Biochemist: The target is a virulence factor domain-containing protein from Actinomycetota.

Target sequence: MSRRRTAELVVIWWRDIPAQVNAQLGRERHQIVLPERFQRAIDRAKRKAGITTAAADVAQWRRRSRPLTGDPAEAAAGEARRLEELYDRSRLARIAANGGHDPAGAESPHDTAPAASSPTPPSPEEIP

Starting minibinder sequence: SESLKERINRIFNKIFETIDKLQKLMERMKRRPENGGDEEDEEEMKRLEKLYESYKEQFRELRAELDSQ

Computed backbone of the complex, before any changes:
Amino acid sequence: MSRRRTAELVVIWWRDIPAQVNAQLGRERHQIVLPERFQRAIDRAKRKAGITTAAADVAQWRRRSRPLTGDPAEAAAGEARRLEELYDRSRLARIAANGGHDPAGAESPHDTAPAASSPTPPSPEEIP
Amino acid sequence: SESLKERINRIFNKIFETIDKLQKLMERMKRRPENGGDEEDEEEMKRLEKLYESYKEQFRELRAELDSQ
């Protein structure tokens, strides 16, 4: 019998750099802050973009969520590992040098690399 | 009793709460008709920005401590 509510998986991004994975089902919460190299990439991206105020910095944070099924703890750990593998040091260095924007949209990504191909764009209703 | 990872998660939650407040405040200020500045909103913005920077420094210190294990 399946009576479980759908858990949510949320990834928190600064521009195109991920920072934390959250999975929640009811009162159960699993939060994984990604390794320090992600924070360093964000700091470098801010300098490259000329972002010098907290307001400009704060405006770049986004949440992307989706429903998930199964164990929230396993889902959070799996997503964190996937992001760590997908965003290796070389990729983070390129994104940081480009002000936090992933050039994969301007470059030719691998056909078999699905994860970075389409972060959900903002809802059309949020863009007047 | 509280692990270093738990402390890092707690400070990151404070950072993101502060981000949420700043984003909402900026949206409110953006929508307001041109009636002149609201001094209370500007003071709240400055307070939240200082808090954000303070939490970020604490986060960096905890992360460096974890990575030194």

Structural biologist: All structures and binding effects here are computed predictions, not experimental measurements.

Biochemist: Does the F12L/Y52H/F59W candidate retain less affinity than the starting design?

Structural biologist: Binder F12 rests on target Q20 and V33, and binder F59 on V33 too. Binder Y52 lies against target A54, D57 and V58, hydrogen-bonding to D57 and W61. Yes, it is predicted to retain less, so the start remains the working design. The binder shifts: its L12 keeps only target V33, its W59 meets target Q39, and its H52 just grazes target D57. Histidine may be too short to replace tyrosine's hydrogen bonds, though any of the edits could contribute.

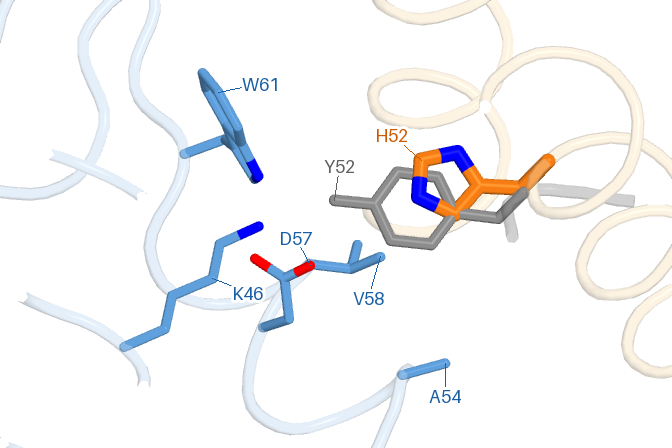
Y52H near target D57, V58 and W61, with the old side chain gray, the new one orange and target residues blue. Here and below, any dashes link polar atoms that lie close in one sampled model; some don't hold up in repeat predictions, and the text doesn't count them.

Biochemist: I'm thinking about N9L/F12Y/M26L. Worth it?

Structural biologist: Binder N9 touches target Q31, F12 touches target Q20 and V33, and M26 covers target A55 and V58. Not for binding: no change is expected, and the edits are dropped. In a shifted pose, the new L9 reaches target I127, Y12 keeps phenylalanine's partners, and L26 loses target V58. Keeping an aromatic ring at 12 probably preserves its packing.

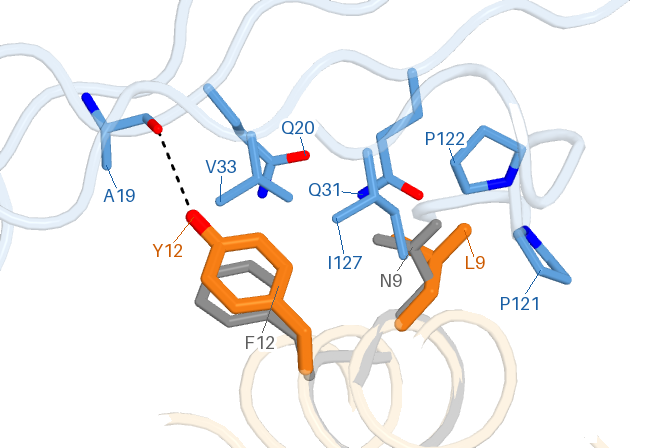
N9L/F12Y near target Q20, Q31, V33 and I127, with the old binder laid onto the new pose.

Biochemist: Does L22F/R60K hurt binding?

Structural biologist: Binder L22 touches target V58, while binder R60 forms a salt bridge with target D43. No, it is predicted to help, and both edits enter the working design. The new F22 spreads across target A54, A55 and V58, whereas K60 has no steady partner. Alanines leave room for a broad ring against the target helix, so added nonpolar packing is the likelier source of the gain.

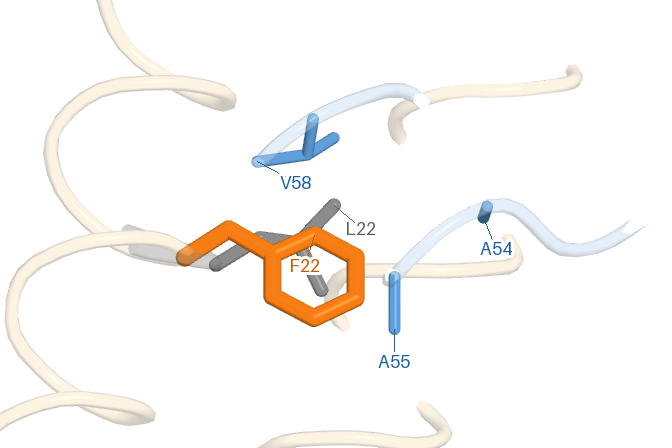
L22F beside target A54, A55 and V58.

Biochemist: What consequence does Q23E/E53R have for binding?

Structural biologist: Binder Q23 hydrogen-bonds to the target backbone at V58 and W61; binder E53 only brushes target A54. Predicted binding becomes much weaker, so neither edit stays. The new E23 merely grazes target V58, R53 finds no lasting contact, and binder R63 loses its hydrogen bond to the backbone of target L34. I suspect Q23E: glutamine's amide can donate hydrogen bonds to backbone carbonyls, while charged glutamate cannot and is costly to bury.

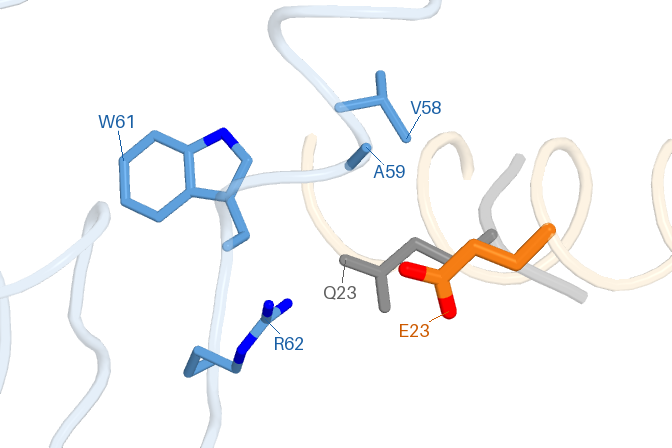
Q23E beside target V58, A59, W61 and R62.

Biochemist: Is N13D/Y52S/R63F favourable or unfavourable?

Structural biologist: Binder N13 hydrogen-bonds to target Q31, Y52 to target D57 and W61, and binder R63 to the backbone of target L34 while touching E36. It is predicted to be strongly unfavourable, and the working design stands. The candidate cannot be placed reliably on the target, so its new contacts are unknown. Removing tyrosine's ring and reach is a plausible cause, but all three edits alter hydrogen-bonding residues.

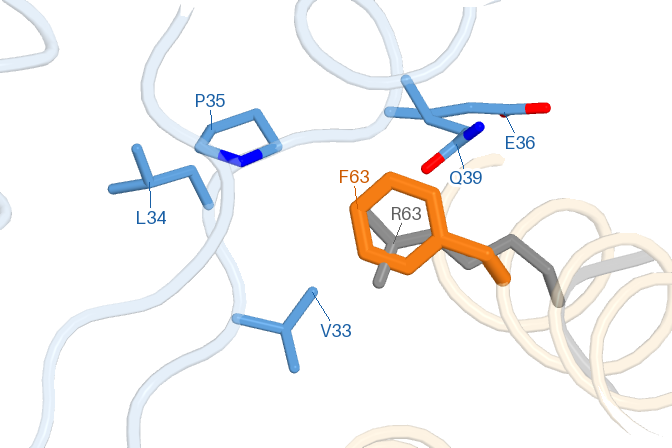
R63F with target L34, P35, E36 and Q39.

Biochemist: Does F16Y/E53P retain less affinity than the working design?

Structural biologist: Binder F16 sits against the target's I12 and R63, and binder E53 skims target A54. No, predicted affinity is about the same, and the edits are left behind. The new Y16 keeps those partners and adds target P121; P53 has no stable contact. Binder N9 and E49 lose their packing, so small gains and losses may cancel. Proline often disrupts helices, but no net penalty shows here.

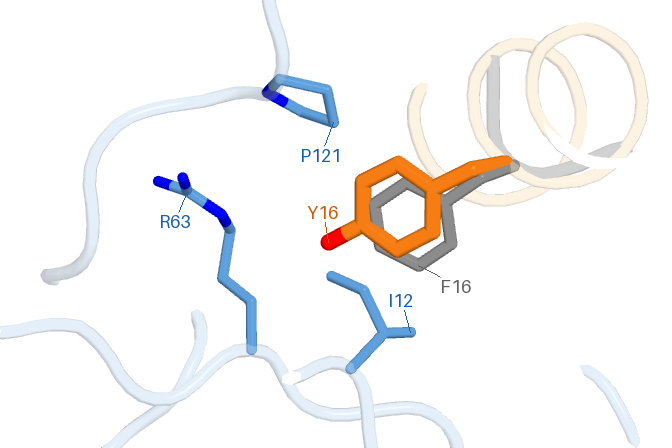
F16Y near target I12, R63 and P121, with the old binder laid onto the new pose.

Biochemist: How about Y52K/F59I/R63T? Worth it?

Structural biologist: Binder Y52 engages target A54, D57, V58 and W61; F59 rests on target V33 and Q39; binder R63 meets target L34 and E36. Probably not: binding is predicted to fall sharply, so the candidate is set aside. The pose moves, the new I59 loses steady contact, and T63 hardly reaches target E36. Binder K52 forms a salt bridge with target D57 and touches V58, but that apparently cannot make up for the lost aromatic packing and hydrogen bonds.

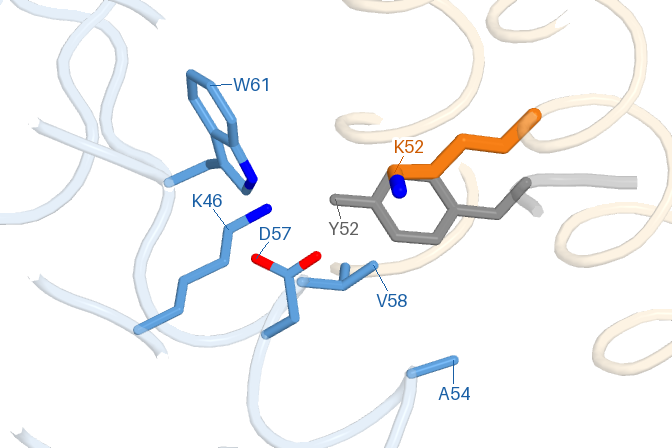
Y52K near target D57, V58 and W61.

Biochemist: Does F16L/I19V hurt binding?

Structural biologist: Binder F16 contacts the target's I12 and R63, and binder I19 lies on target V58 and W61. No, it helps in the prediction, and both edits are carried forward. The new L16 keeps target I12, and V19 keeps both partners. Binder N13 gains a hydrogen bond to target Q20, although some packing disappears elsewhere. Smaller side chains may let the helix settle more comfortably, but the contacts don't clearly explain the gain.

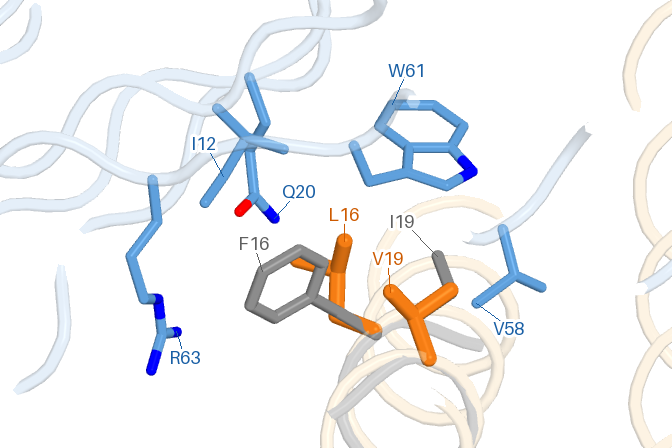
F16L/I19V near target I12, Q20, V58, W61 and R63.

Biochemist: What does N9Y/Y52L do to binding?

Structural biologist: Binder N9 now only skims target Q31 and V33, while Y52 still bonds to target D57 and W61 and leans on V58. Modelled binding becomes much weaker, and the edits are discarded. The new Y9 rests on target V33, but L52 scarcely reaches target V58, and binder F12 and F59 lose some packing. Leucine has no hydroxyl, which suggests that hydrophobicity alone is insufficient at 52.

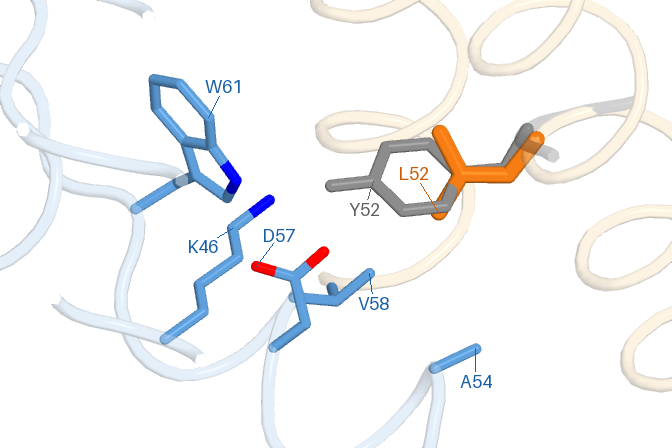
Y52L near target D57, V58 and W61.

Biochemist: Would you call N9S/F22W/E27Y favourable or unfavourable?

Structural biologist: Binder N9 is marginal to the interface, E27 has no steady partner, and F22 covers target A54, A55 and V58. Unfavourable, by prediction, so the working design stays. The new S9 and Y27 add no firm contact. W22 covers the same patch, but binder M26 loses target A55 and binder F59 loses target V33. The larger indole may crowd its neighbours, though its effect isn't isolated.

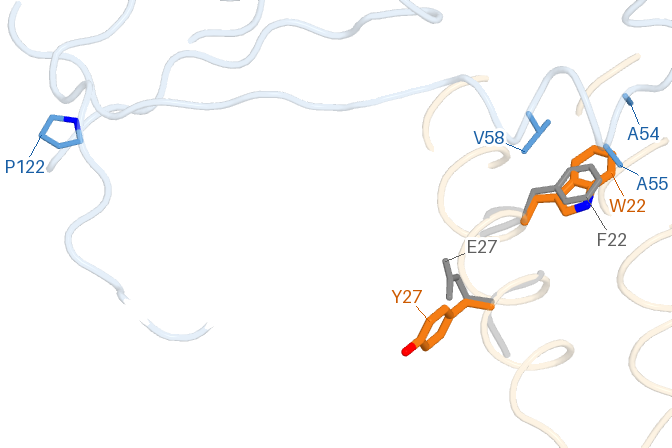
F22W/E27Y with target A54, A55, V58 and P122.

Biochemist: Does E49V/E53R/R63H retain less affinity than the working design?

Structural biologist: Binder E49 rests on target A54, which binder E53 brushes, and binder R63 lies against target E36. No, it is expected to retain about the same, and it isn't adopted. The new V49 keeps target A54, R53 grazes target T52 and A54, and H63 hydrogen-bonds to the target backbone at L34 and E36, without evident benefit. Since E53R is tolerated here, Q23E looks more responsible for the earlier loss.

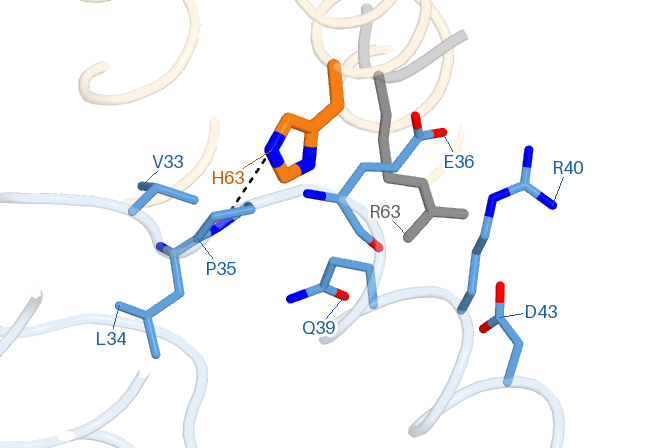
R63H near target L34, E36 and Q39.

Biochemist: Is V19I/Y52Q worth making?

Structural biologist: Binder V19 touches target V58 and W61; Y52 bonds to target D57 and W61 and lies over D57 and V58. Probably not: a large drop in binding is predicted, and neither edit is kept. The restored I19 has the same partners, but Q52 only brushes target D57 and V58, and binder F59 loses target V33. Position 52 is the likelier cause, as flexible glutamine offers polarity without tyrosine's reach or flat surface.

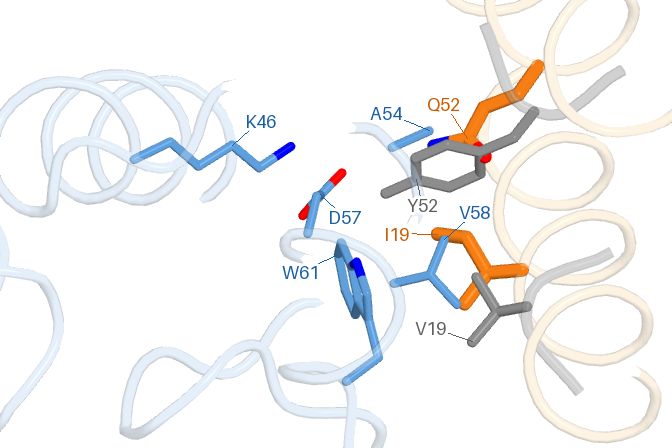
V19I/Y52Q near target D57, V58 and W61.

Biochemist: Does K56M/R63L/D67A hurt binding?

Structural biologist: Binder K56 forms a salt bridge with target D57 but sits near the like-charged target K46. Binder R63 touches target E36, and binder D67 puts a negative charge near that same glutamate. No, it is predicted to help, and all three edits join the working design. The new M56 grazes target Q39 and W61, L63 lies on target E36 and Q39, and A67 meets target E36. Relief of repulsion and new packing plausibly outweigh the lost salt bridge, though no single edit can be credited.

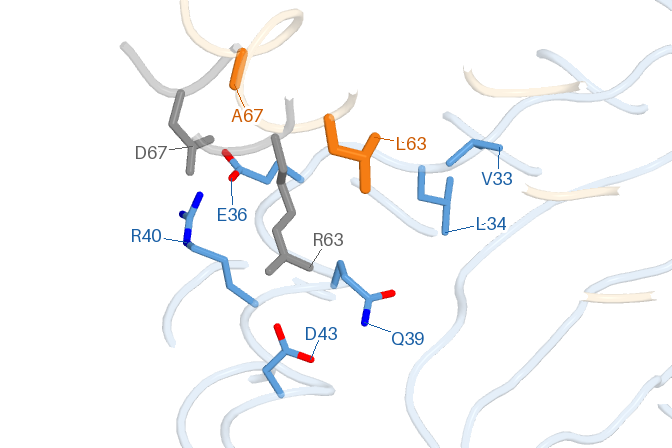
R63L/D67A near target E36 and Q39.

Biochemist: What consequence does N13S/I15V have?

Structural biologist: Binder N13 hydrogen-bonds to target Q31, and binder I15 makes no lasting contact. Essentially none for predicted binding, so the working design is unchanged. The new S13 keeps that bond and V15 remains uninvolved, suggesting that either small polar residue can serve at 13.

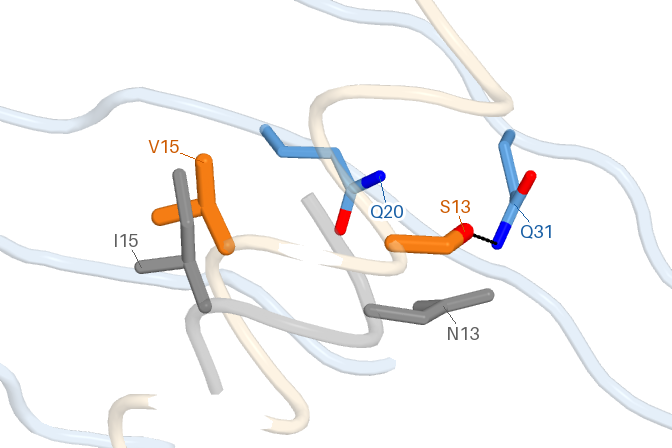
N13S/I15V with target Q20 and Q31.

Biochemist: Is E27A/M45F favourable or unfavourable?

Structural biologist: Neither binder E27 nor M45 touches the target consistently. The candidate looks neutral in the prediction and isn't carried forward. The new A27 stays out of contact, while F45 reaches target A55, perhaps too peripherally to matter.

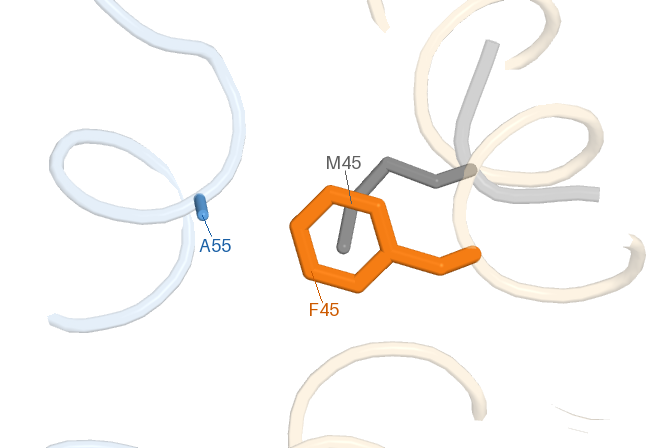
M45F beside target A55.

Biochemist: Does S3T/I8V/E49S retain less affinity than the working design?

Structural biologist: Binder S3 is in a loop without a steady partner, I8 touches target V33, and E49 touches target A54. No, computed affinity is about the same, and the edits aren't taken up. The new T3 stays uninvolved, V8 keeps target V33, and S49 only skims target A54, so that contact probably contributes little.

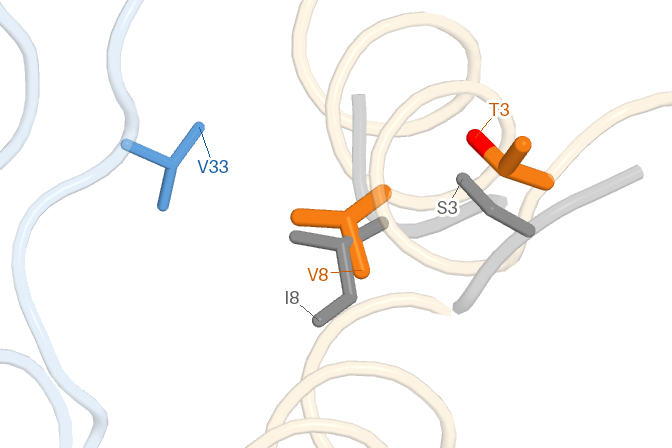
S3T/I8V with target V33.

Biochemist: Which design comes out best overall?

Structural biologist: The one carrying F16L/I19V/L22F/K56M/R60K/R63L/D67A. It is predicted to bind far better than the start, with a confidently modelled interface.

Its sequence: SESLKERINRIFNKILETVDKFQKLMERMKRRPENGGDEEDEEEMKRLEKLYESYMEQFKELLAELASQ

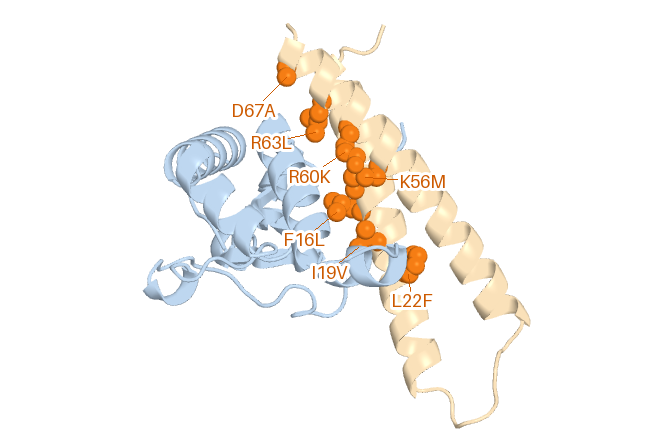
The final complex, with the target pale blue, the binder pale orange and side chains that differ from the start as orange spheres.

Biochemist: So what does this target want from a binder?

Structural biologist: The predictions favor tyrosine at binder position 52, bonding to target D57 and W61 while covering V58, and glutamine at 23, bonding to the target backbone. Every candidate replacing either fares worse, though always alongside other edits.

Around them, they favor nonpolar side chains of fitting size: binder F22 and M26 over the target A54/A55/V58 patch, V19 on target V58 and W61, L16 on target I12, and the rings of F12 and F59 around target V33. A small polar residue at 13 suits target Q31. Uncharged binder residues at 56, 63 and 67 are favored as a group, while K60 pairs with target D43 in the final model.

They argue against glutamate at 23, giving up tyrosine at 52, and, more tentatively, tryptophan at 22 or like charges beside target E36 and K46.